# Fitting an antibody to a mixed nonpolar and polar site on a HIT family protein

This site poses a problem of mixed chemistry. Isoleucines, a phenylalanine and a proline offer nonpolar surface, while an aspartate and histidines lie close by. A binder has to cover the first group without burying the second unpartnered. The target is a HIT family protein from Erysipelotrichaceae, and the binder is an antibody Fv.

Target sequence: MDCIFCEIANGNIPGKTIYENDEVRVILDINPVSYGHALVLPKTHCDSLLECSEKTRNAVFEAAQKVGRHMEDVLGCDGINVLTNIREGAGQTVNHFHVHLIPRYTKKQKPDQLILEFGENDPMDLDQIASELIIKD

Starting Fv: VH: EVQLQQSGPELEKPGASVKISCMASGYTFDLFFINWVKQSNGKSLEWIGNILFKTGFTRYNQKFKDKATLTVDKSSSTAYMQLKSLTSEDSAVYYCARSEYDYEYFGEFDYWGQGTSVTVSS VL: DIVMTQSPATLSVTPGDRVSLSCRASQSIGNILHWYQQKSHESPRLLIKYASKSGIPSRFSGSGSGSDFTLSINSVEPEDVGVYYCQNGYSAPSTFGSGTKLEIK

Predicted starting complex, target first:
């Protein structure tokens, strides 16, 4: 199956690369929501965080940490949102695991258009939910 | 200045194949997709797939993945779509259309070819 | 697949009228929506990109985000006769609405 992020991660389609190693490529998002918005792309295909191997998961988050520290040093951002969307219902539009690094600028010293809104729900029965979701190993 | 020139009308028998061309000029071709669109009965528009000139990378609408094959010839700045195993349902006008490279979204189709009519005789 | 629903199917107007054409996506697509005009015996032509950008001619404007979008023509001219399509650009497959036919009374 053809995957555009596989092609970008392995260098077959161009991207604005800011970091690369044997396991990942980090590129700037071409539709950035903030100054320096980047994508961490594994070179080995998996559909989402839920399908990736331990090796791939570790390599992706090691790169995210390294690049995130660099963003704080170079960009002077006030924080970084780290997010990955799993499935179409959460906004995943490319079926290849990737992690967003979104630098934040609370004083608007650089462009920052990320808006996170949390609605309100009626109270939930947390005891019932916990009983449904508890993982027993 | 930007032009997409498509090949002429096709009349074919059921079971045959046809290859439609779309020659691009007036821009730097590397970082643009050529998209293919089917228009049935002069109204319904359906995206078939696209191809990136620089690499030949293709994406297909699942509905058309076993019907259409997209290729490029960079030396002639021409994109091609081959339709195989033709049936009367393939009778339509087919357009090529350009969009800028974007790996997350589909950009606007800013320039369109003139269309190629394909008629499959009953 | 994201379904694009356009209404009305046909709109009969008098030159000079202000009109609005509706396009609804079956899920949120942000602002990644494009509008095209197709005149009789011609290929489609881009009118509006990203919901609201680059209306040509300027009497065409677009609005909306999320799942509800509108194409507005502030003063219809006889040359505006044709079919108008919206296009989902958010995800593959890219999908089009069934069109709104604009005609002069």
């Amino acid at each position: 199956m053809d995957c555009i992020f596989c092609e970008i991660a392995n260098g077959n389609i161009p991207g604005k690369t800011i970091y690369e190693n044997d396991e990942v490529r980090v590129i700037l998002d071409i539709n950035p929501v903030s100054y320096g918005h980047a994508l961490v792309l594994p070179k080995t295909h998996c559909d989402s965080l839920l399908e990736c191997s331990e090796k791939t998961r570790n390599a992706v988050f090691e790169a995210a940490q390294k690049v995130g520290r660099h963003m704080e040093d170079v960009l002077g951002c006030d924080g970084i949102n780290v997010l990955t969307n799993i499935r179409e219902g959460a906004g995943q539009t490319v079926n290849h695991f990737h992690v967003h690094l979104i630098p934040r600028y609370t004083k608007k010293q650089k462009p920052d258009q990320l808006i996170l809104e949390f609605g309100e729900n009626d109270p939930m029965d947390l005891d019932q939910i916990a009983s449904e979701l508890i993982i027993k190993d | 200045e930007v032009q997409l020139q498509q090949s002429g009308p096709e009349l074919e028998k059921p079971g045959a194949s046809v290859k439609i061309s779309c020659m691009a000029s007036g821009y730097t071709f590397d970082l643009f997709f050529i998209n293919w669109v089917k228009q049935s009965n002069g109204k319904s528009l359906e995206w078939i797939g696209n191809i990136l000139f620089k690499t030949g990378f293709t994406r297909y609408n699942q509905k058309f993945k076993d019907k259409a094959t997209l290729t490029v010839d960079k030396s002639s700045s021409t994109a091609y779509m081959q339709l195989k195993s033709l049936t009367s349902e393939d009778s339509a006008v087919y357009y090529c259309a350009r969009s800028e490279y974007d790996y997350e979204y589909f950009g606007e189709f800013d320039y369109w070819g003139q269309g190629t009519s394909v008629t499959v005789s009953s | 697949d994201i379904v694009m629903t356009q209404s009305p199917a046909t709109l009969s107007v008098t030159p000079g009228d202000r009109v609005s054409l509706s396009c609804r996506a079956s899920q949120s697509i942000g602002n990644i929506l494009h509008w095209y005009q197709q005149k009789s015996h011609e290929s489609p032509r881009l009118l509006i990109k990203y919901a609201s950008k680059s209306g040509i001619p300027s009497r065409f404007s677009g609005s909306g985000s999320g799942s509800d979008f509108t194409l507005s023509i502030n003063s219809v001219e006889p040359e505006d006769v044709g079919v108008y399509y919206c296009q989902n650009g958010y995800s593959a497959p890219s999908t089009f609405g069934s069109g709104t036919k604009l005609e002069i009374k």

Every structure here, and every gain, loss or tie, is a computational estimate rather than a measurement. Numbering runs sequentially along each chain, not by an antibody scheme. Each step modifies the template, meaning the best design so far.

At the start, heavy-chain CDR-H2 covers target Ile13 and its neighbours, CDR-H3 reaches toward target Phe5 and Ile30, and light-chain Tyr90 rests on target Thr93.

## The heavy-chain loops and the nonpolar patch

The heavy-chain F33Y variant is predicted to bind about as well as the template, which is kept. Either ring in this CDR-H1 position only grazes target Ile4, so the added hydroxyl seems to have little to act on.

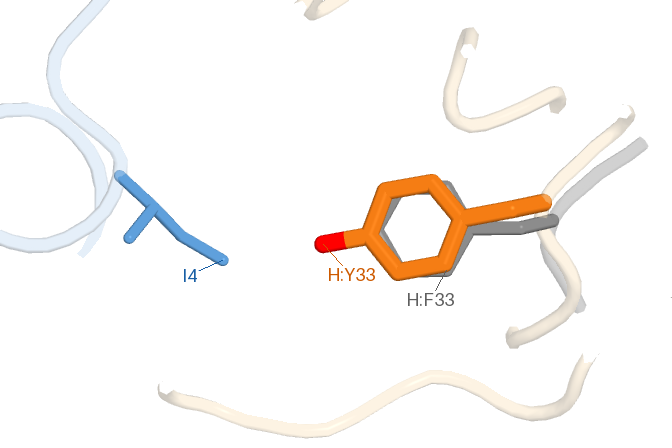
Heavy-chain F33Y beside target Ile4, with the old side chain gray, the new one orange and target residues blue. Dashes in these pictures mark polar contacts in a single prediction; a bond that most other predictions lack is treated as absent in the text.

For heavy-chain L52T + D102E + Y105F with light-chain Y90K, the predicted effect is strongly unfavorable. In the template, these positions touch target Ile13, Ile30, Asn31 and Thr93. The variant cannot be placed reliably, and no single replacement can be blamed.

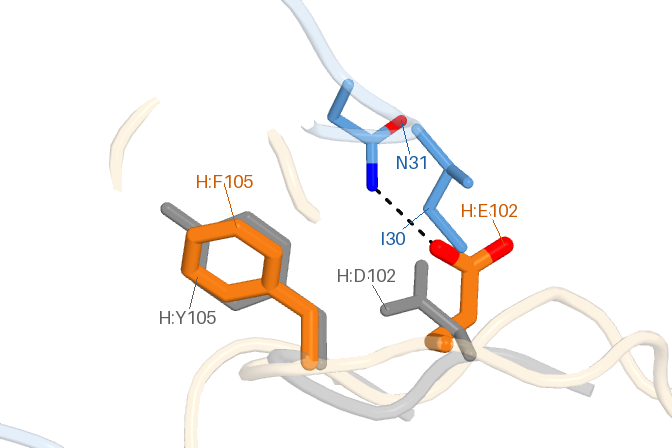
Heavy-chain D102E + Y105F with target Ile30 and Asn31.

Grafting heavy-chain Y101L onto the template greatly improves its predicted grip, and this becomes the new template. The CDR-H3 tyrosine lies against target Ile13 and hydrogen-bonds to the Pro14 backbone, whereas leucine only brushes Ile4, Ile13 and Ile30. Nearby, heavy-chain Glu104 gains hydrogen bonds to target Thr93 and His98, while heavy-chain Tyr103 loses target Leu28 and Leu39. The smaller side chain may let the whole loop settle better.

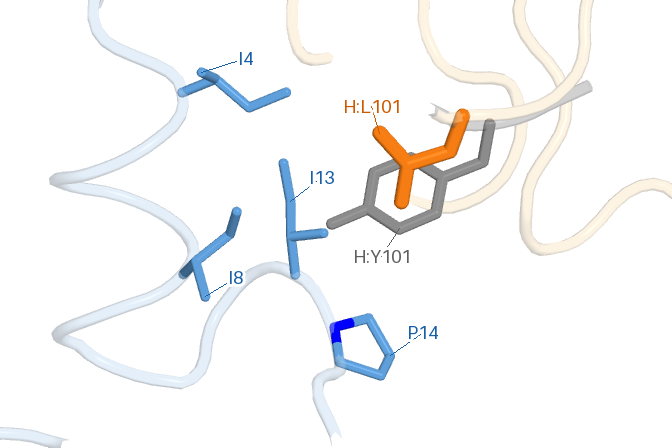
Heavy-chain Y101L among target Ile4, Ile8, Ile13 and Pro14.

The heavy-chain Y103E variant is predicted to bind less avidly than the template. Tyrosine sits among target Phe5, Ile8, Ile27 and Ile30. Glutamate keeps these neighbours and hydrogen-bonds to the Ile30 backbone, but brings a negative charge into a greasy pocket beside target Asp29. Desolvation and repulsion probably outweigh its contacts.

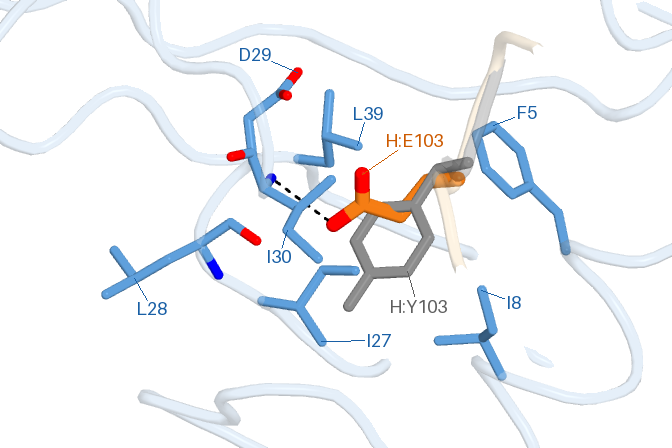
Heavy-chain Y103E with target Phe5, Ile8, Ile27, Asp29 and Ile30.

Heavy-chain K54E comes out neutral for predicted binding and is not kept. The CDR-H2 lysine just reaches target Pro14, and glutamate makes no lasting contact. Charge appears to matter little at this edge.

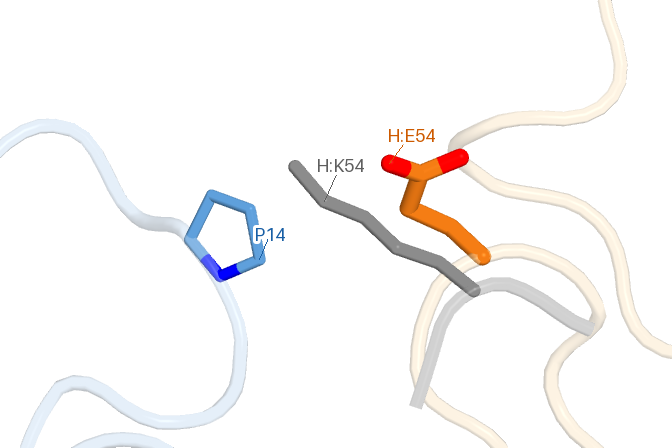
Heavy-chain K54E near target Pro14.

Introducing heavy-chain L52S sharply loosens the predicted grip. Leucine presses against target Ile13, and with serine no dependable complex emerges. A short polar side chain presumably cannot supply the same nonpolar cover.

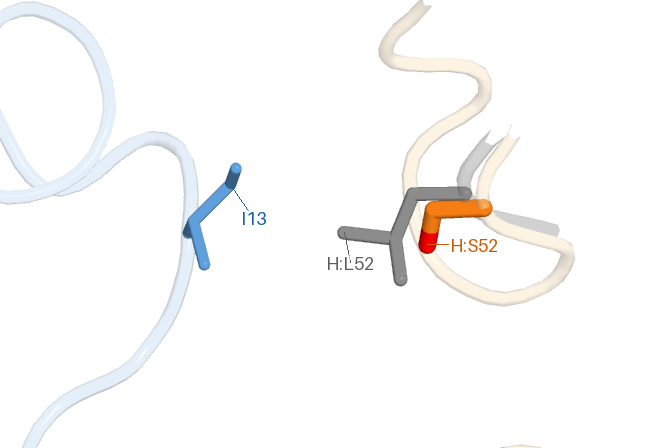
Heavy-chain L52S opposite target Ile13.

## The light-chain edge

The light-chain Y90Q variant is expected to bind less avidly than the template. Both side chains contact target Thr93 from CDR-L3, but neighbouring light-chain Ser91 loses its contact with that threonine. A flat ring may support this edge better than a flexible amide.

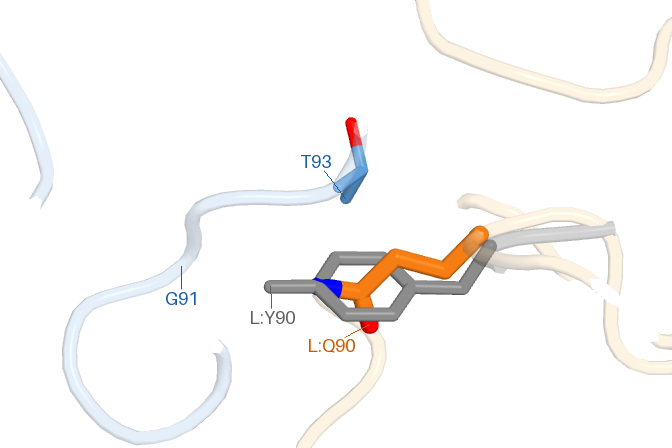
Light-chain Y90Q with target Gly91 and Thr93.

For light-chain G55V, the computed effect is neutral, and the template stands. Neither residue at this CDR-L2 position holds any contact with the target.

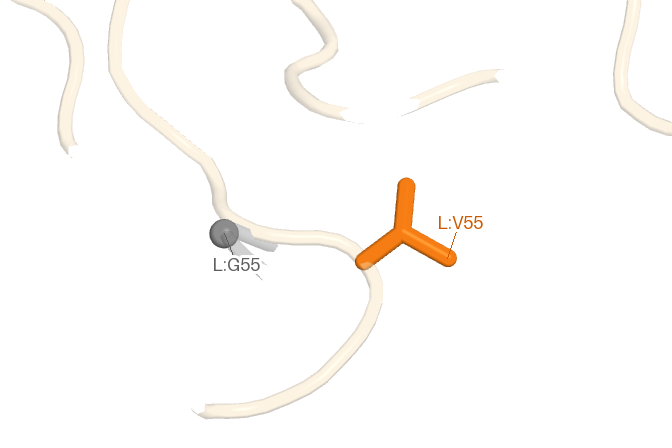
Light-chain G55V, with the old binder laid onto the new pose and no target residue close enough to draw.

## The Ile13 patch and its surroundings

Grafting heavy-chain F57M + Y103I + E104V + Y105Q onto the template greatly weakens its predicted hold, leaving no trustworthy pose. The set removes the phenylalanine that spans target Asp2, Cys3, Ile4, Glu7 and Ile13, along with the pocket tyrosine, the glutamate bonded to target His98 and His100, and a ring on target Thr93. Their separate costs are unknown.

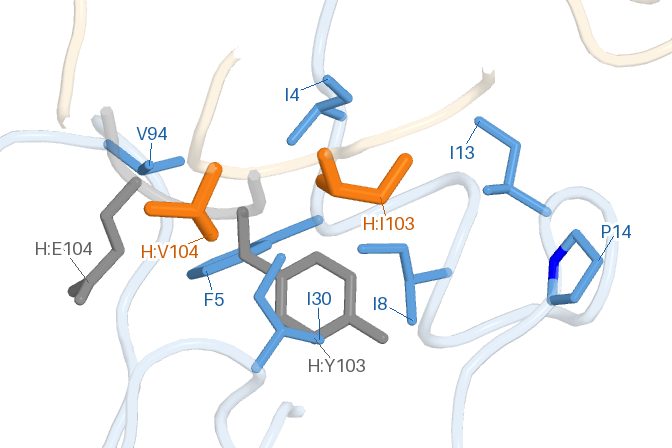
Heavy-chain Y103I + E104V with target Phe5, Ile8, Ile30, Val94 and nearby residues.

The heavy-chain L52M variant is expected to bind about as well as the template and is set aside. Methionine preserves the contact with target Ile13, although heavy-chain Glu104 slips off target Phe5 and Val94. Compared with serine, this suggests that nonpolar bulk matters more than exact shape.

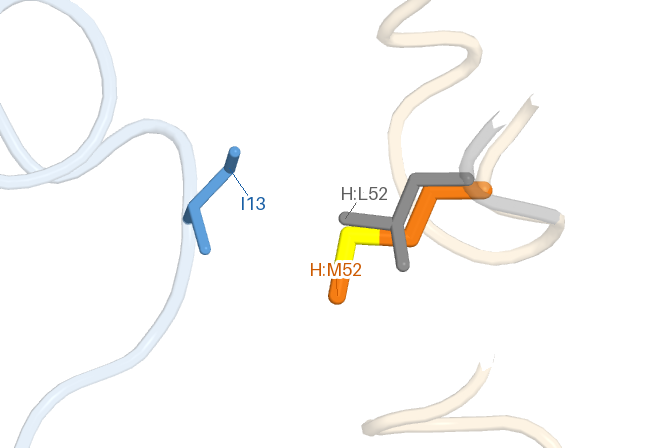
Heavy-chain L52M opposite target Ile13.

For heavy-chain F29S + T55V + Y105F with light-chain I32V, the predicted effect is favorable, and all four enter the template. Heavy-chain Thr55 only skims target Asn12 and Ile13, while valine, with a methyl in place of the hydroxyl, packs against Ile13. Heavy-chain Phe105 stays on target Thr93, and the other two positions make no lasting contact. Light-chain Ser91 also gains a hydrogen bond to target Glu88. Better cover of Ile13 is a plausible reason, but no replacement is tested alone.

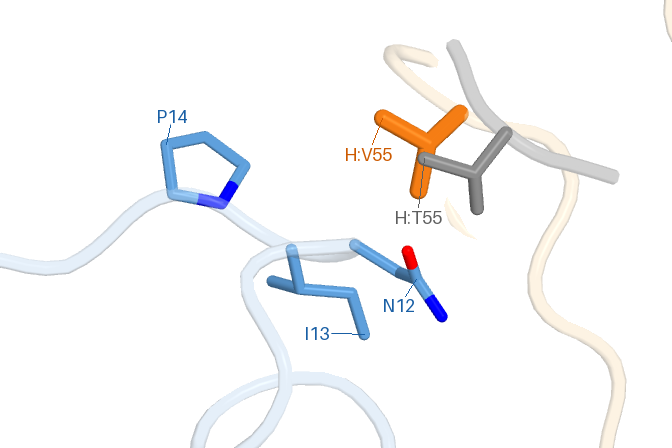
Heavy-chain T55V with target Asn12, Ile13 and Pro14.

## CDR-H3 and the Asp29 region

Adding heavy-chain E104Y leaves the predicted grip essentially unchanged, so glutamate stays. It touches target Val94 and hydrogen-bonds to His98 and His100. Tyrosine instead hydrogen-bonds to target Asp29 and lies against Phe5 and His100, while heavy-chain Asp102 loses its bond to target Asn31. The gains and losses appear to cancel.

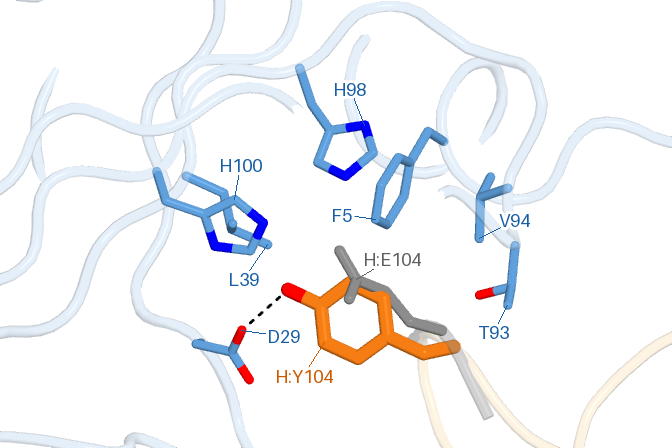
Heavy-chain E104Y with target Phe5, Asp29, Val94, His98 and His100.

The variant combining heavy-chain L31M + F33E + Y103L with light-chain Y90E is predicted to bind less avidly than the template. It adopts a different pose. Heavy-chain Met31 meets target Asp2, Ile4 and Glu7 instead of Pro14, and heavy-chain Glu33 has no steady partner. Heavy-chain Leu103 retains only Ile8 and Ile30 of the target pocket, adding a backbone bond to Pro14. Light-chain Glu90 leaves target Glu88 and Thr93. Losing both tyrosines may contribute, but the causes cannot be separated.

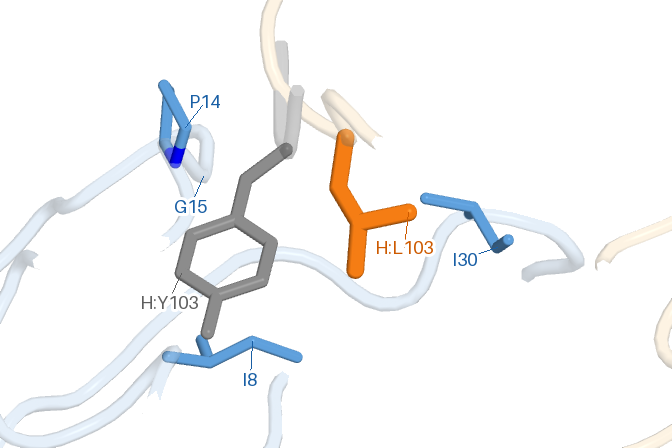
Heavy-chain Y103L with target Ile8, Pro14, Gly15 and Ile30, the old binder laid onto the new pose.

Heavy-chain E104W is predicted to be strongly unfavorable for binding. Tryptophan gives up glutamate's hydrogen bonds to the target histidines, bonds to Asp29 and rests against His100. These contacts resemble tyrosine's and do not explain so large a drop, though the bulkier ring may crowd the site.

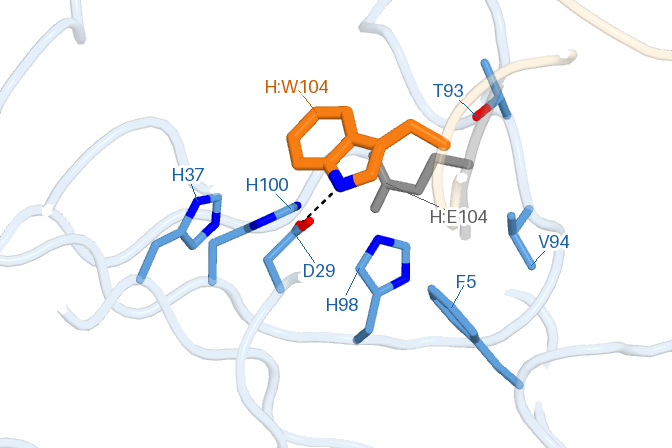
Heavy-chain E104W with target Asp29, His37, Thr93, His98 and His100.

Grafting heavy-chain E104H onto the template improves its predicted grip, and the replacement is carried forward. Histidine trades the bonds to target His98 and His100 for one to Asp29, packs against Leu39, and keeps the backbone bond to Thr93. Tyrosine and tryptophan also bond to Asp29 and remove the negative charge, so neither feature alone accounts for the gain. The compact imidazole probably fits better.

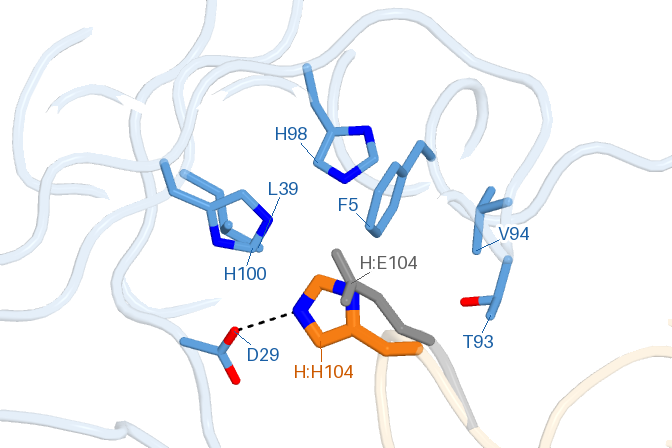
Heavy-chain E104H with target Asp29, Leu39, Thr93, His98 and His100.

## The rim of the interface

The light-chain A92T variant is predicted to bind about as well as the template, so alanine remains. Neither side chain engages the target from this CDR-L3 position.

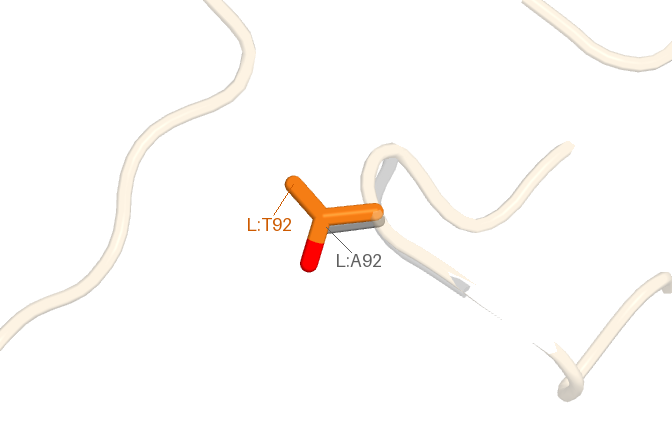
Light-chain A92T, with no target residue close enough to draw.

On the current template, heavy-chain K54E has a neutral computed effect and is not adopted. Lysine and glutamate both lean on target Pro14 here, and an uncharged proline offers little reason to prefer either charge.

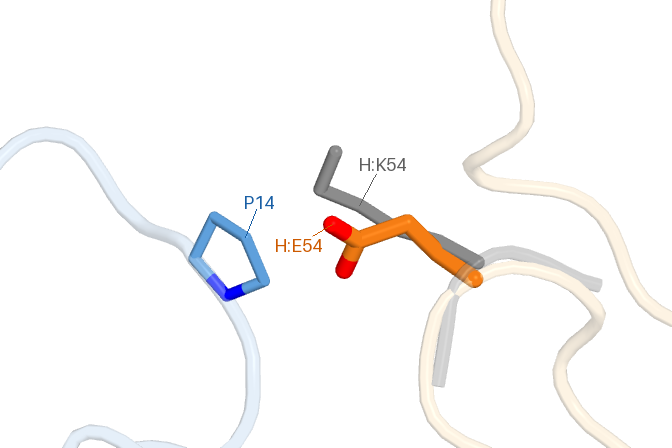
Heavy-chain K54E against target Pro14.

## What this target wants

The best design carries heavy-chain F29S + T55V + Y101L + E104H + Y105F and light-chain I32V. It is predicted to bind far better than the starting Fv, with a confidently modelled interface.

Final Fv: VH: EVQLQQSGPELEKPGASVKISCMASGYTSDLFFINWVKQSNGKSLEWIGNILFKVGFTRYNQKFKDKATLTVDKSSSTAYMQLKSLTSEDSAVYYCARSELDYHFFGEFDYWGQGTSVTVSS VL: DIVMTQSPATLSVTPGDRVSLSCRASQSIGNVLHWYQQKSHESPRLLIKYASKSGIPSRFSGSGSGSDFTLSINSVEPEDVGVYYCQNGYSAPSTFGSGTKLEIK

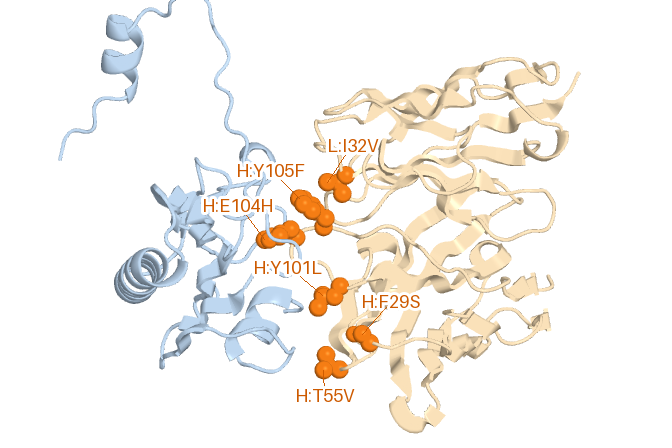
The whole final complex, with the target pale blue, the binder pale orange and side chains that differ from the start as orange spheres.

The predictions favor nonpolar cover over target Ile13, with leucine or methionine at heavy-chain 52. Heavy-chain Val55 and Phe57 complete that patch, though neither is tested alone. In CDR-H3, they favor leucine over tyrosine at 101, keeping Tyr103 in the target pocket of Phe5, Ile8, Ile27 and Ile30, and a compact hydrogen-bonding histidine at 104 facing target Asp29. On the light chain, Tyr90 is preferred to glutamine beside target Thr93.

The predictions argue against serine at heavy-chain 52, glutamate at 103, tryptophan at 104, and changing several core contacts at once. The replacements tried singly at heavy-chain 33 and 54 and light-chain 55 and 92 make little difference to computed binding.